# Study Guide: A Nanobody Against the Ribonuclease P Protein Component

Target, the ribonuclease P protein component from a Bacteroidales bacterium: MDLSYPKSVRLHLRKDLEDLFTGENVFYNSLFKVYYRKTEDIGYSRFAVTVPKKNFKRAVHRNLLKRRVKESIRLNRSFLPEGRNFDFLLVYRVNEINNYAQIEAMVRNVFKCSKLLEK

Starting nanobody, the binder, with residues counted straight along the chain: QVQLQESGGGLVQAGGSLRLSCAASGRTSSNYIFGWFRKAPGKEREFVAAILSSGGSTYYADSVKGRFAFSRDNAKNTVYLQMNSLKPEDTAVYYCVAGLFFFPGRNFEGGLDYWGQGTQVTVSS

Here is the predicted structure of the unmutated complex.
Amino acid sequence: MDLSYPKSVRLHLRKDLEDLFTGENVFYNSLFKVYYRKTEDIGYSRFAVTVPKKNFKRAVHRNLLKRRVKESIRLNRSFLPEGRNFDFLLVYRVNEINNYAQIEAMVRNVFKCSKLLEK
Amino acid sequence: QVQLQESGGGLVQAGGSLRLSCAASGRTSSNYIFGWFRKAPGKEREFVAAILSSGGSTYYADSVKGRFAFSRDNAKNTVYLQMNSLKPEDTAVYYCVAGLFFFPGRNFEGGLDYWGQGTQVTVSS
Repeated sequence: MDLSYPKSVRLHLRKDLEDLFTGENVFYNSLFKVYYRKTEDIGYSRFAVTVPKKNFKRAVHRNLLKRRVKESIRLNRSFLPEGRNFDFLLVYRVNEINNYAQIEAMVRNVFKCSKLLEK
Repeated sequence: QVQLQESGGGLVQAGGSLRLSCAASGRTSSNYIFGWFRKAPGKEREFVAAILSSGGSTYYADSVKGRFAFSRDNAKNTVYLQMNSLKPEDTAVYYCVAGLFFFPGRNFEGGLDYWGQGTQVTVSS
């Protein structure tokens, strides 16, 4: 499994993000609100990460949290079900700066969610 | 394994207030989402509220939004449901629940796998 985080796995196109926000595919775990959609035929999953400014006014904190989440994605996306690719938006929905281990555990938990196995 | 114990139920007149508590014990984790469901006689159980980790978002059923407030004390492994402006239709057994996920868009289908034994709330008219 390629553990890099190349630009192609970054979900950044405005139309794709708008489609994701308007969809009905949402779940939560203890740290994240997760928007997702199954993608057709690009062969890999794409990711976007948001840390809302209303919860963290200092950019240094938002960037720290984004980095921890993105690194967790990079190291753990192999836990996604084989043969299934998704667009994901992970929104950090708590007011506390969690350490890397807790963030990584909850990112891994996202990729193991039973909703990702539904047809 | 997680054990959940509810308390604070009882009899109250319409318009009154109650505060439910749910203490978690056993193999607990800050990673759990907590929630409340209720079951009235002759009705299917229904979602009431969910709370993410400390400082996390709360989510409410439309029937209780604005009247109920859910909070979490991670230091005590306890969650609280403040129920205000109670109505006779709020009468039910209230169950504390916990799990790794919350699925709000489909009458809550899973992800909260541990259930308490329930506490009776009765609202008289």

Every structure and every shift in binding described here comes from computation, not from an experiment.

## Round 1: S to T at position 30, L to H at position 52, S to K at position 54

T30 goes into the binder's CDR1 loop, H52 and K54 into CDR2. Up, down or flat: how does this triple variant affect binding?

Result: Down, by prediction, so the working design is still the starting one. There, binder L52 packs against Y28 and S30 of the target, and binder S54 hydrogen-bonds to target E96. Binder S30 only grazes target S30 and Q102. The model can't place any of the three new side chains with confidence. One plausible cost is trading greasy L52 for the more polar H, but the trio was tested together, so the blame can't be divided.

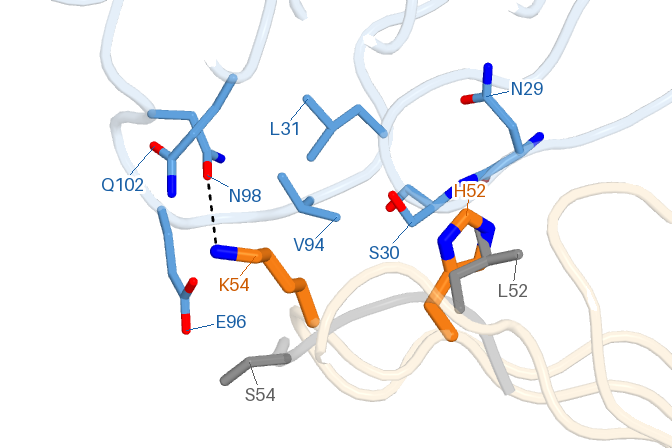
Close-up of L to H at position 52 and S to K at position 54, with old side chains gray, new ones orange and target residues blue, including S30, E96 and Q102. Here and below, any dashes link polar atoms that lie close in one sampled model; the text counts only contacts that most of the models share.

## Round 2: S to A at position 30, S to E at position 54, F to H at position 102

A30 sits in CDR1, E54 in CDR2 and H102 in CDR3. What's the binding verdict on this combination?

Result: Unfavorable, with weaker binding predicted; the working design is unchanged. Before the mutations, F102 pairs backbone to backbone with target Y28 and also packs on it, while S54 hydrogen-bonds to target E96. Afterwards, none of the three positions has a trustworthy modelled placement. E54 would bring a negative charge towards the negative E96, which may contribute to the loss. The three effects remain tangled.

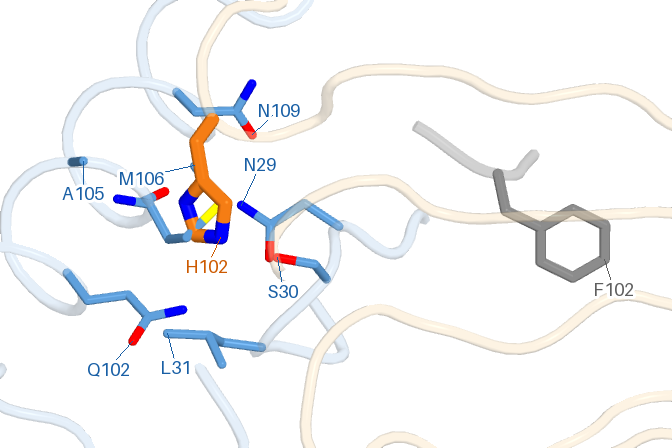
Close-up of F to H at position 102, with the variant laid onto the earlier design's pose and target residues N29, S30, M106 and N109 among those drawn.

## Round 3: L to E at position 52, F to Y at position 101

E52 lies in CDR2, and Y101 lies in CDR3. What's the likely effect of the pair?

Result: Likely a loss in binding, according to the prediction, and neither mutation is carried forward. L52 had been packing on target Y28 and S30. F101 had a broader contact, reaching F27, N29, N109 and C113 of the target. The variant's contacts at both positions are too uncertain to read. A charged E is a poor substitute for a greasy side chain packed on an aromatic ring, which may explain part of the drop. What Y101 does by itself is not known.

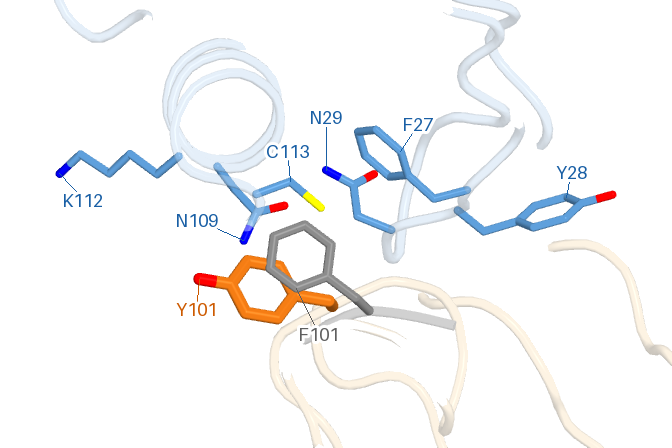
Close-up of F to Y at position 101, with the variant laid onto the earlier design's pose and target residues F27, N29, N109 and C113 among those drawn.

## Round 4: S to R at position 54, F to Y at position 103

R54 is a CDR2 mutation and Y103 a CDR3 mutation. Does the pair favour binding or disfavour it?

Result: It disfavours binding, the model predicts, and the working design stands. F103 starts out packed on F27, C113 and K115 of the target, while S54 holds its hydrogen bond to target E96. Neither replacement settles into a reliable modelled position. The positive R54 could in principle attract E96, yet no net benefit appears. The hydroxyl that Y adds may be unwelcome beside F27, though this pair can't prove it.

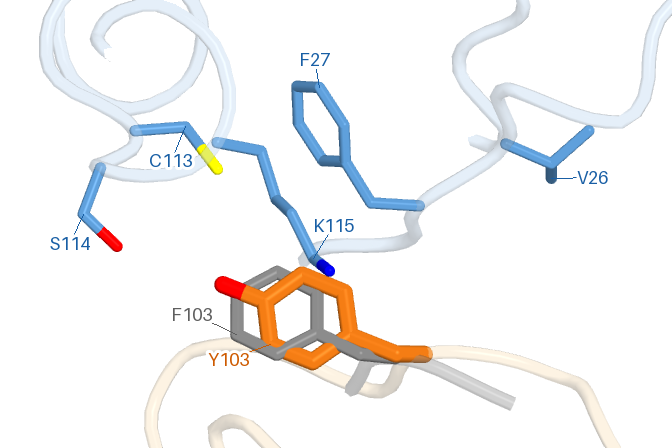
Close-up of F to Y at position 103, with target residues V26, F27, C113, S114 and K115.

## Round 5: F to Y at position 34, F to V at position 101

Y34 is in CDR1, and V101 is in CDR3. Would the pair be a gain or a loss for binding to the target?

Result: A gain, as predicted, and both mutations enter the working design. Position 34 has no steady target contact before or after. At 101, the smaller V keeps F27 and C113 but gives up the F side chain's contacts with N29 and N109. Neighbours shift too: binder N31 hydrogen-bonds to target S30, L52 now packs on R93 as well as Y28, and F103 gains L116 while losing C113. I33 and L52 both let go of target S30. The smaller V may leave room for this rearrangement, but credit is shared with Y34.

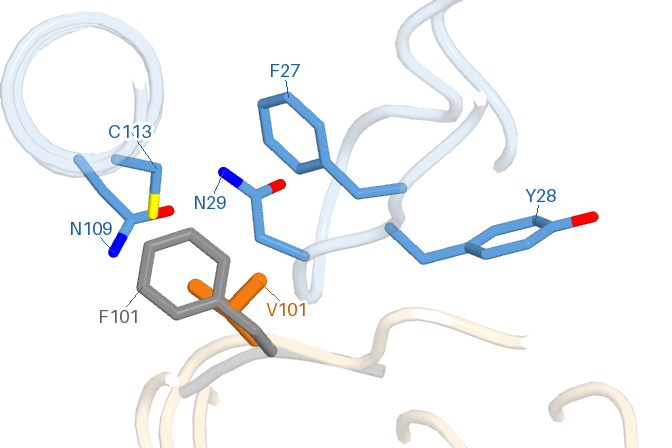
Close-up of F to V at position 101, with target residues F27, Y28, N29, N109 and C113.

## Round 6: N to L at position 31, F to M at position 103

L31 replaces a CDR1 residue and M103 a CDR3 residue. Up, down or flat: how does binding respond?

Result: Down, and by a large predicted margin, so both are dropped. In the working design, N31 hydrogen-bonds to target S30 and packs on S30 and M106, while F103 packs on F27, L116 and L117. The model offers no dependable picture of either new side chain. M is greasy but has no aromatic ring, so it may not replace F103 well. The loss still belongs to the pair.

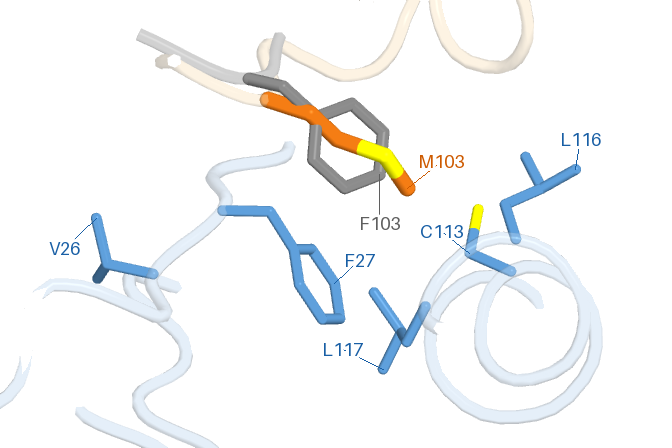
Close-up of F to M at position 103, with target residues V26, F27, C113, L116 and L117.

## Round 7: L to W at position 52

This single mutation puts a much larger side chain in CDR2. What's the binding verdict?

Result: Unfavorable, with much weaker binding predicted; L52 stays. L52 packs on target Y28 and R93, and W52 has no contacts that can be read with confidence. Because nothing else changes, the predicted loss belongs to this mutation. W is greasy too, so greasiness alone isn't enough here. Its bulk may be the problem.

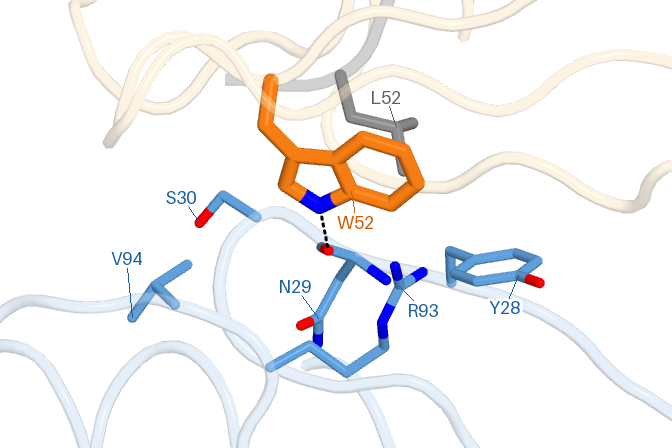
Close-up of L to W at position 52, with target residues Y28, N29, S30, R93 and V94.

## Round 8: L to Q at position 52, F to M at position 103

Q52 changes CDR2, and M103 changes CDR3. What's the likely effect of making both mutations?

Result: Likely a large loss in binding, on the model's estimate, and the working design is kept. It has L52 against target Y28 and R93, and F103 against F27, L116 and L117. Both replacements are left without a firm modelled pose. Q is polar where L was greasy, a reasonable suspect for lost packing. With M103 present as well, the shares can't be separated.

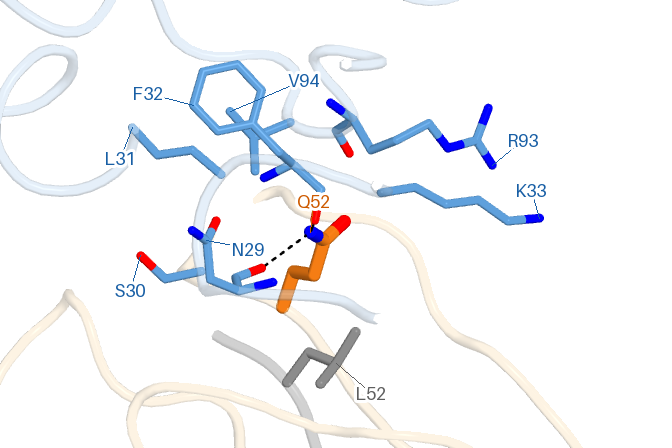
Close-up of L to Q at position 52, with target residues including N29, S30, K33, R93 and V94.

## Round 9: V to L at position 101

This mutation lengthens the CDR3 side chain that entered in round 5. Does L favour binding or disfavour it?

Result: It disfavours binding, by prediction, and V101 remains. V101 packs on target F27 and C113; L101 keeps both and adds N109. More contact therefore comes with a worse predicted outcome, and the contact list doesn't say why. One possibility is that the larger side chain fits less comfortably.

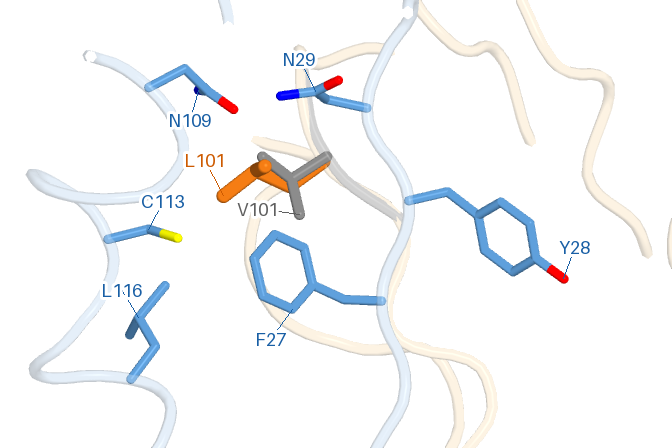
Close-up of V to L at position 101, with target residues F27, Y28, N29, N109, C113 and L116.

## Round 10: S to A at position 54

This CDR2 mutation removes a hydroxyl. Would it be a gain or a loss for binding to the target?

Result: A gain, the prediction says, and A54 joins the working design. S54 had hydrogen-bonded to target E96 in the starting design, but in the current one it has no steady target contact, and neither does A54. The contacts therefore don't account for the improvement. At most, A is small and nonpolar, so it has no polar group left without a partner.

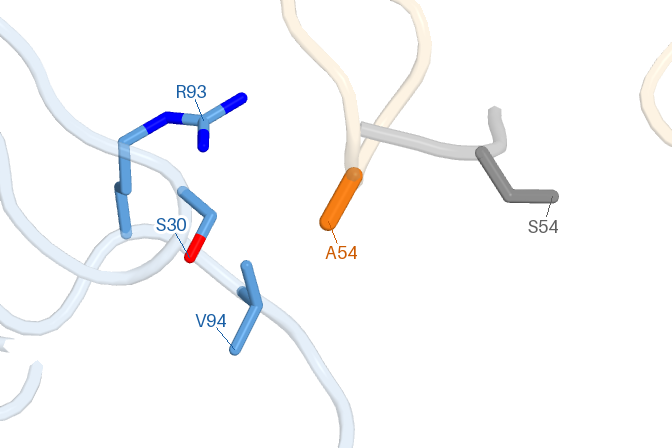
Close-up of S to A at position 54, with target residues S30, R93 and V94.

## Round 11: F to Y at position 103

Here Y103 is tried alone in CDR3. Up, down or flat: how does it affect binding?

Result: Down, with a large predicted loss, so F103 stays. F103 packs on F27, L116 and L117 of the target. Y103 still touches F27 and picks up C113, but it loses both leucines. The added hydroxyl probably sits poorly in such greasy company. Unlike round 4, this test isolates the mutation.

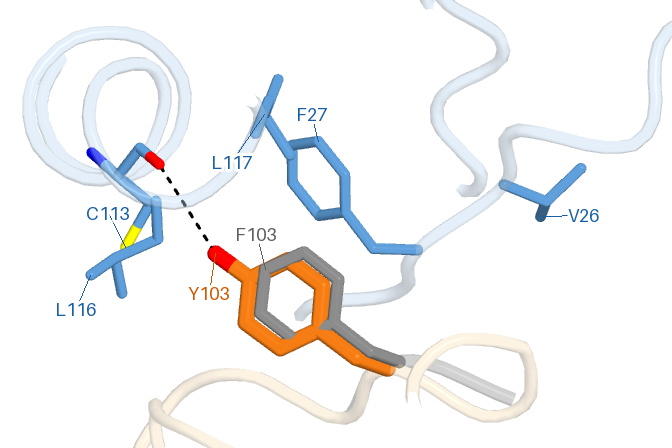
Close-up of F to Y at position 103, with target residues V26, F27, C113, L116 and L117.

## Round 12: S to I at position 53, Y to N at position 59

Both mutations fall in CDR2. What's the binding verdict on the pair?

Result: Unfavorable, with binding predicted to be far weaker; neither is kept. S53 makes only slight contact with target S30, whereas Y59 both hydrogen-bonds to and packs on target Y28. The model is unsure where either new side chain goes. N59 has no aromatic ring to lay against Y28, a likely handicap, although I53 may also contribute.

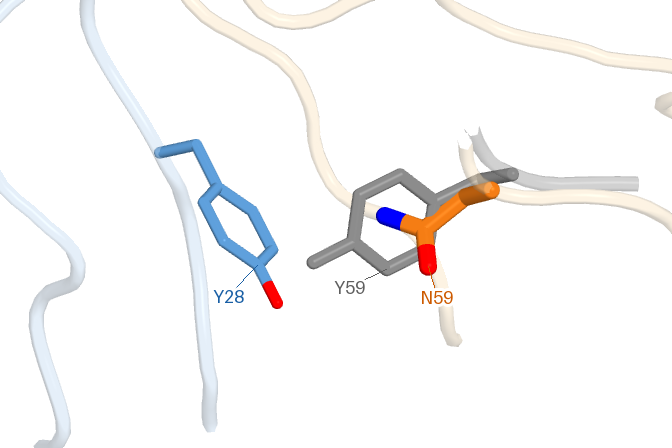
Close-up of Y to N at position 59, with target residue Y28.

## Round 13: S to D at position 57, N to R at position 107, L to V at position 112

D57 is in CDR2; R107 and V112 are in CDR3. What's the likely effect of the three together?

Result: Likely a gain in binding, by computation, and all three are carried forward. Residue 57 stays only lightly in touch with target R93, and positions 107 and 112 have no steady target contact before or after. Elsewhere, I33 packs on Y28, the L52 backbone hydrogen-bonds to R93, and the R106 side chain hydrogen-bonds to the backbone of L116. In exchange, N31 loses its hydrogen bond and packing with target S30, and L52 no longer packs on R93. D57 places a negative charge near the positive R93, which may help, but no single mutation can claim the gain.

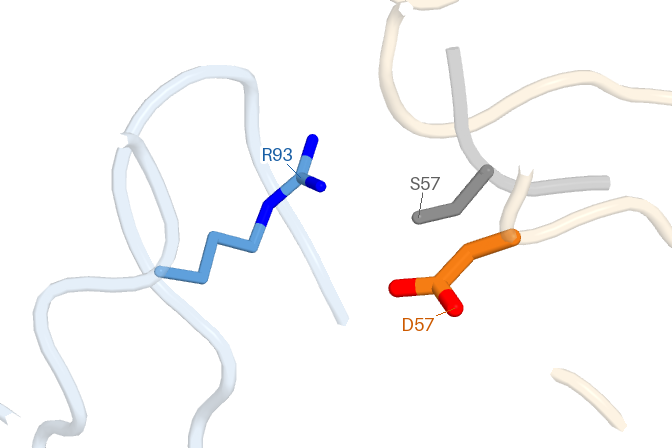
Close-up of S to D at position 57, with target residue R93.

## Round 14: N to D at position 31

This CDR1 mutation gives a similar-sized side chain a negative charge. Does it favour binding or disfavour it?

Result: It disfavours binding, according to the model, and N31 is retained. N31 packs on target M106. D31 instead hydrogen-bonds to and packs on target S30, losing M106. A new hydrogen bond thus fails to bring a predicted gain. The charge may cost more to bury than the neutral N did.

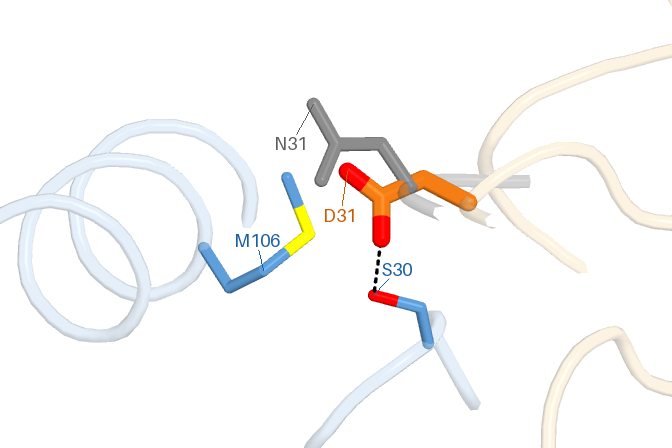
Close-up of N to D at position 31, with target residues S30 and M106.

## Round 15: N to D at position 31, R to K at position 106, F to W at position 108

D31 returns, now with K106 and W108 in CDR3. Would the trio be a gain or a loss for binding to the target?

Result: Neither one, the prediction suggests; binding is about the same, and the working design is kept. D31 again exchanges target M106 for a hydrogen bond and packing with S30. K106 lacks the hydrogen bond that R106 makes to the backbone of L116, and position 108 has no steady target contact either way. L52 now packs on R93 but loses its backbone hydrogen bond there. Y59 and F102 gain packing on Y28 as I33 loses it. These exchanges may roughly cancel.

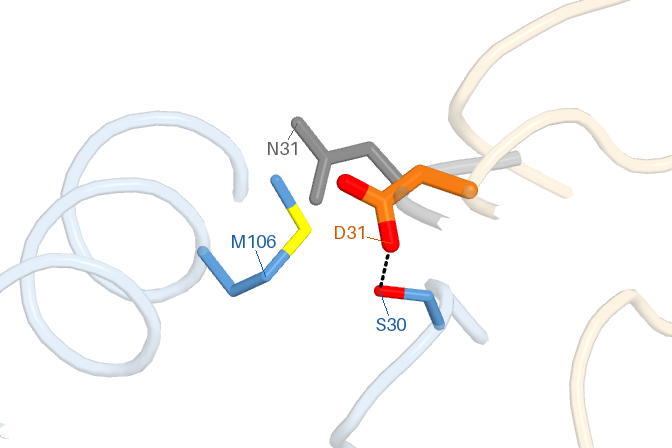
Close-up of N to D at position 31 within the triple variant, with target residues S30 and M106.

## Round 16: N to D at position 31, S to G at position 53, R to K at position 106

D31 and K106 now appear with G53 in CDR2. Up, down or flat: what happens to binding?

Result: Down, as predicted, and nothing is carried forward. D31 holds M106 this time and also hydrogen-bonds to and packs on target S30. D57 forms a salt bridge with R93, while L52 packs on R93 and Y59 on Y28. Against that, R106's bond to L116, L52's backbone bond to R93 and I33's packing on Y28 all disappear. G53 has no side chain to replace S53's slight touch on R93. The tally of contacts doesn't settle why the balance is negative.

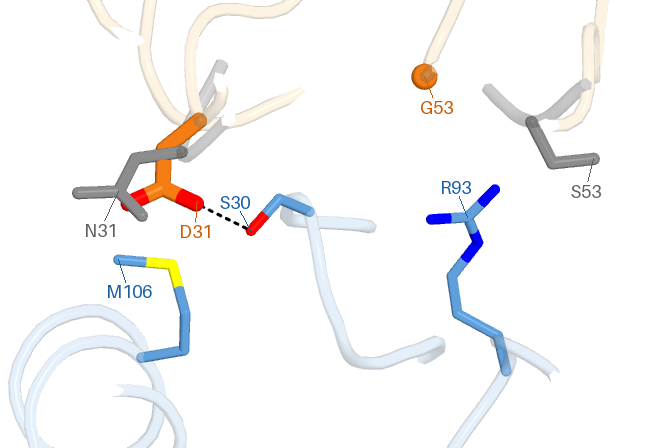
Close-up of N to D at position 31 and S to G at position 53, with target residues S30, R93 and M106.

## Round 17: N to D at position 31, S to G at position 53

This is the previous variant with R106 left in place. What's the binding verdict?

Result: Unfavorable, with weaker binding predicted again, so the working design holds. D31 packs on M106 much as N31 does, and G53 makes no steady contact. R106 loses its hydrogen bond to the backbone of L116 even though it hasn't been mutated. Keeping R106 therefore doesn't rescue the variant, and the charge on D31 remains a possible cost.

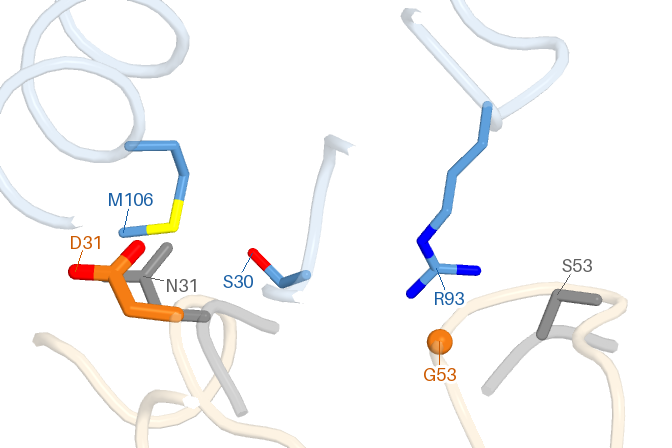
Close-up of N to D at position 31 and S to G at position 53, with R106 unchanged and target residues S30, R93 and M106.

## Round 18: N to D at position 31, F to W at position 108

D31 is paired only with W108. What's the likely effect?

Result: Likely no real change in binding, on the model's reckoning, and neither mutation is adopted. D31 packs on M106 and S30 and hydrogen-bonds to S30; D57 forms a salt bridge with R93. L52 gains packing on R93, and Y59 gains it on Y28. The losses are I33's packing on Y28, L52's backbone bond to R93 and R106's bond to L116. Since D31 alone was predicted to be worse, W108 seems to offset its cost, but W108 has no steady target contact to show how.

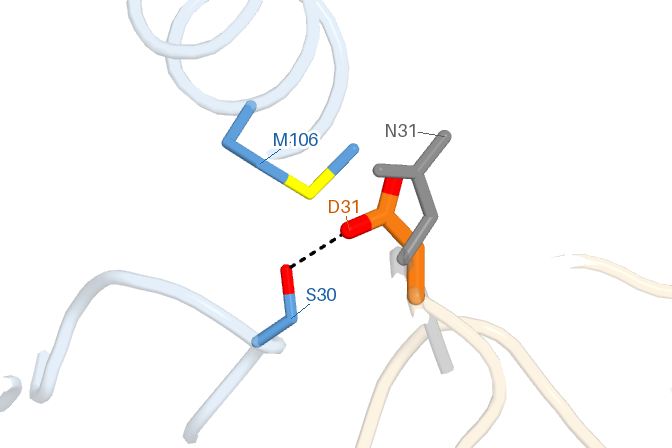
Close-up of N to D at position 31 in the variant that also carries W108, with target residues S30 and M106.

## The Overall Best

The best design is the one reached in round 13, carrying Y34, A54, D57, V101, R107 and V112. It is predicted to bind far better than the starting nanobody, and its modelled interface is confident.

Final nanobody: QVQLQESGGGLVQAGGSLRLSCAASGRTSSNYIYGWFRKAPGKEREFVAAILSAGGDTYYADSVKGRFAFSRDNAKNTVYLQMNSLKPEDTAVYYCVAGLVFFPGRRFEGGVDYWGQGTQVTVSS

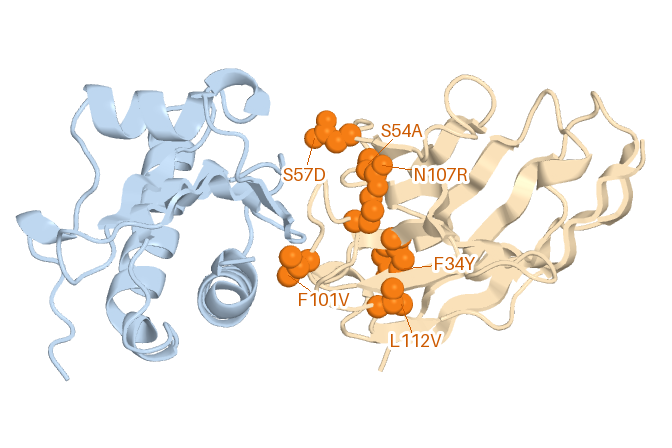
The whole final complex, with the target pale blue, the binder pale orange, and the side chains that differ from the start shown as orange spheres.

## What This Target Wants From a Binder

The predictions favor a greasy CDR3 contact built around binder F103, which packs on target F27, L116 and L117. Position 103 wants an aromatic side chain without a hydroxyl: Y alone was predicted to be far worse, and M fared badly in both combinations. Beside it, position 101 favors compact V over L. V also arrived with a gain over F, though Y34 came with it.

Target Y28 is the second anchor. Binder I33, L52, Y59 and P104 pack on it or hydrogen-bond to it, and the F102 backbone pairs with its backbone. L suits position 52: W alone was much worse, and H, E and Q all appeared in losing combinations. Y59 looks worth keeping, although N was tried only alongside I53.

Around this core, small or neutral often does better. A is favored at position 54, where K, E and R appeared only in losing groups. N is the safer choice at 31, since D alone was worse despite its hydrogen bond. S53 is best left alone, because I and G brought no gain in any combination.

Charge is better placed near an opposite partner: D57 lies near target R93, and binder E109 forms a salt bridge with K119 in the final model. E109 was never varied, and D57 was not tested alone. R106 can hydrogen-bond to the backbone of L116, but swapping it for K made no clear difference between otherwise matching variants.

Above all, the predictions warn against counting contacts. L101 and D31 each gained one and still came out worse.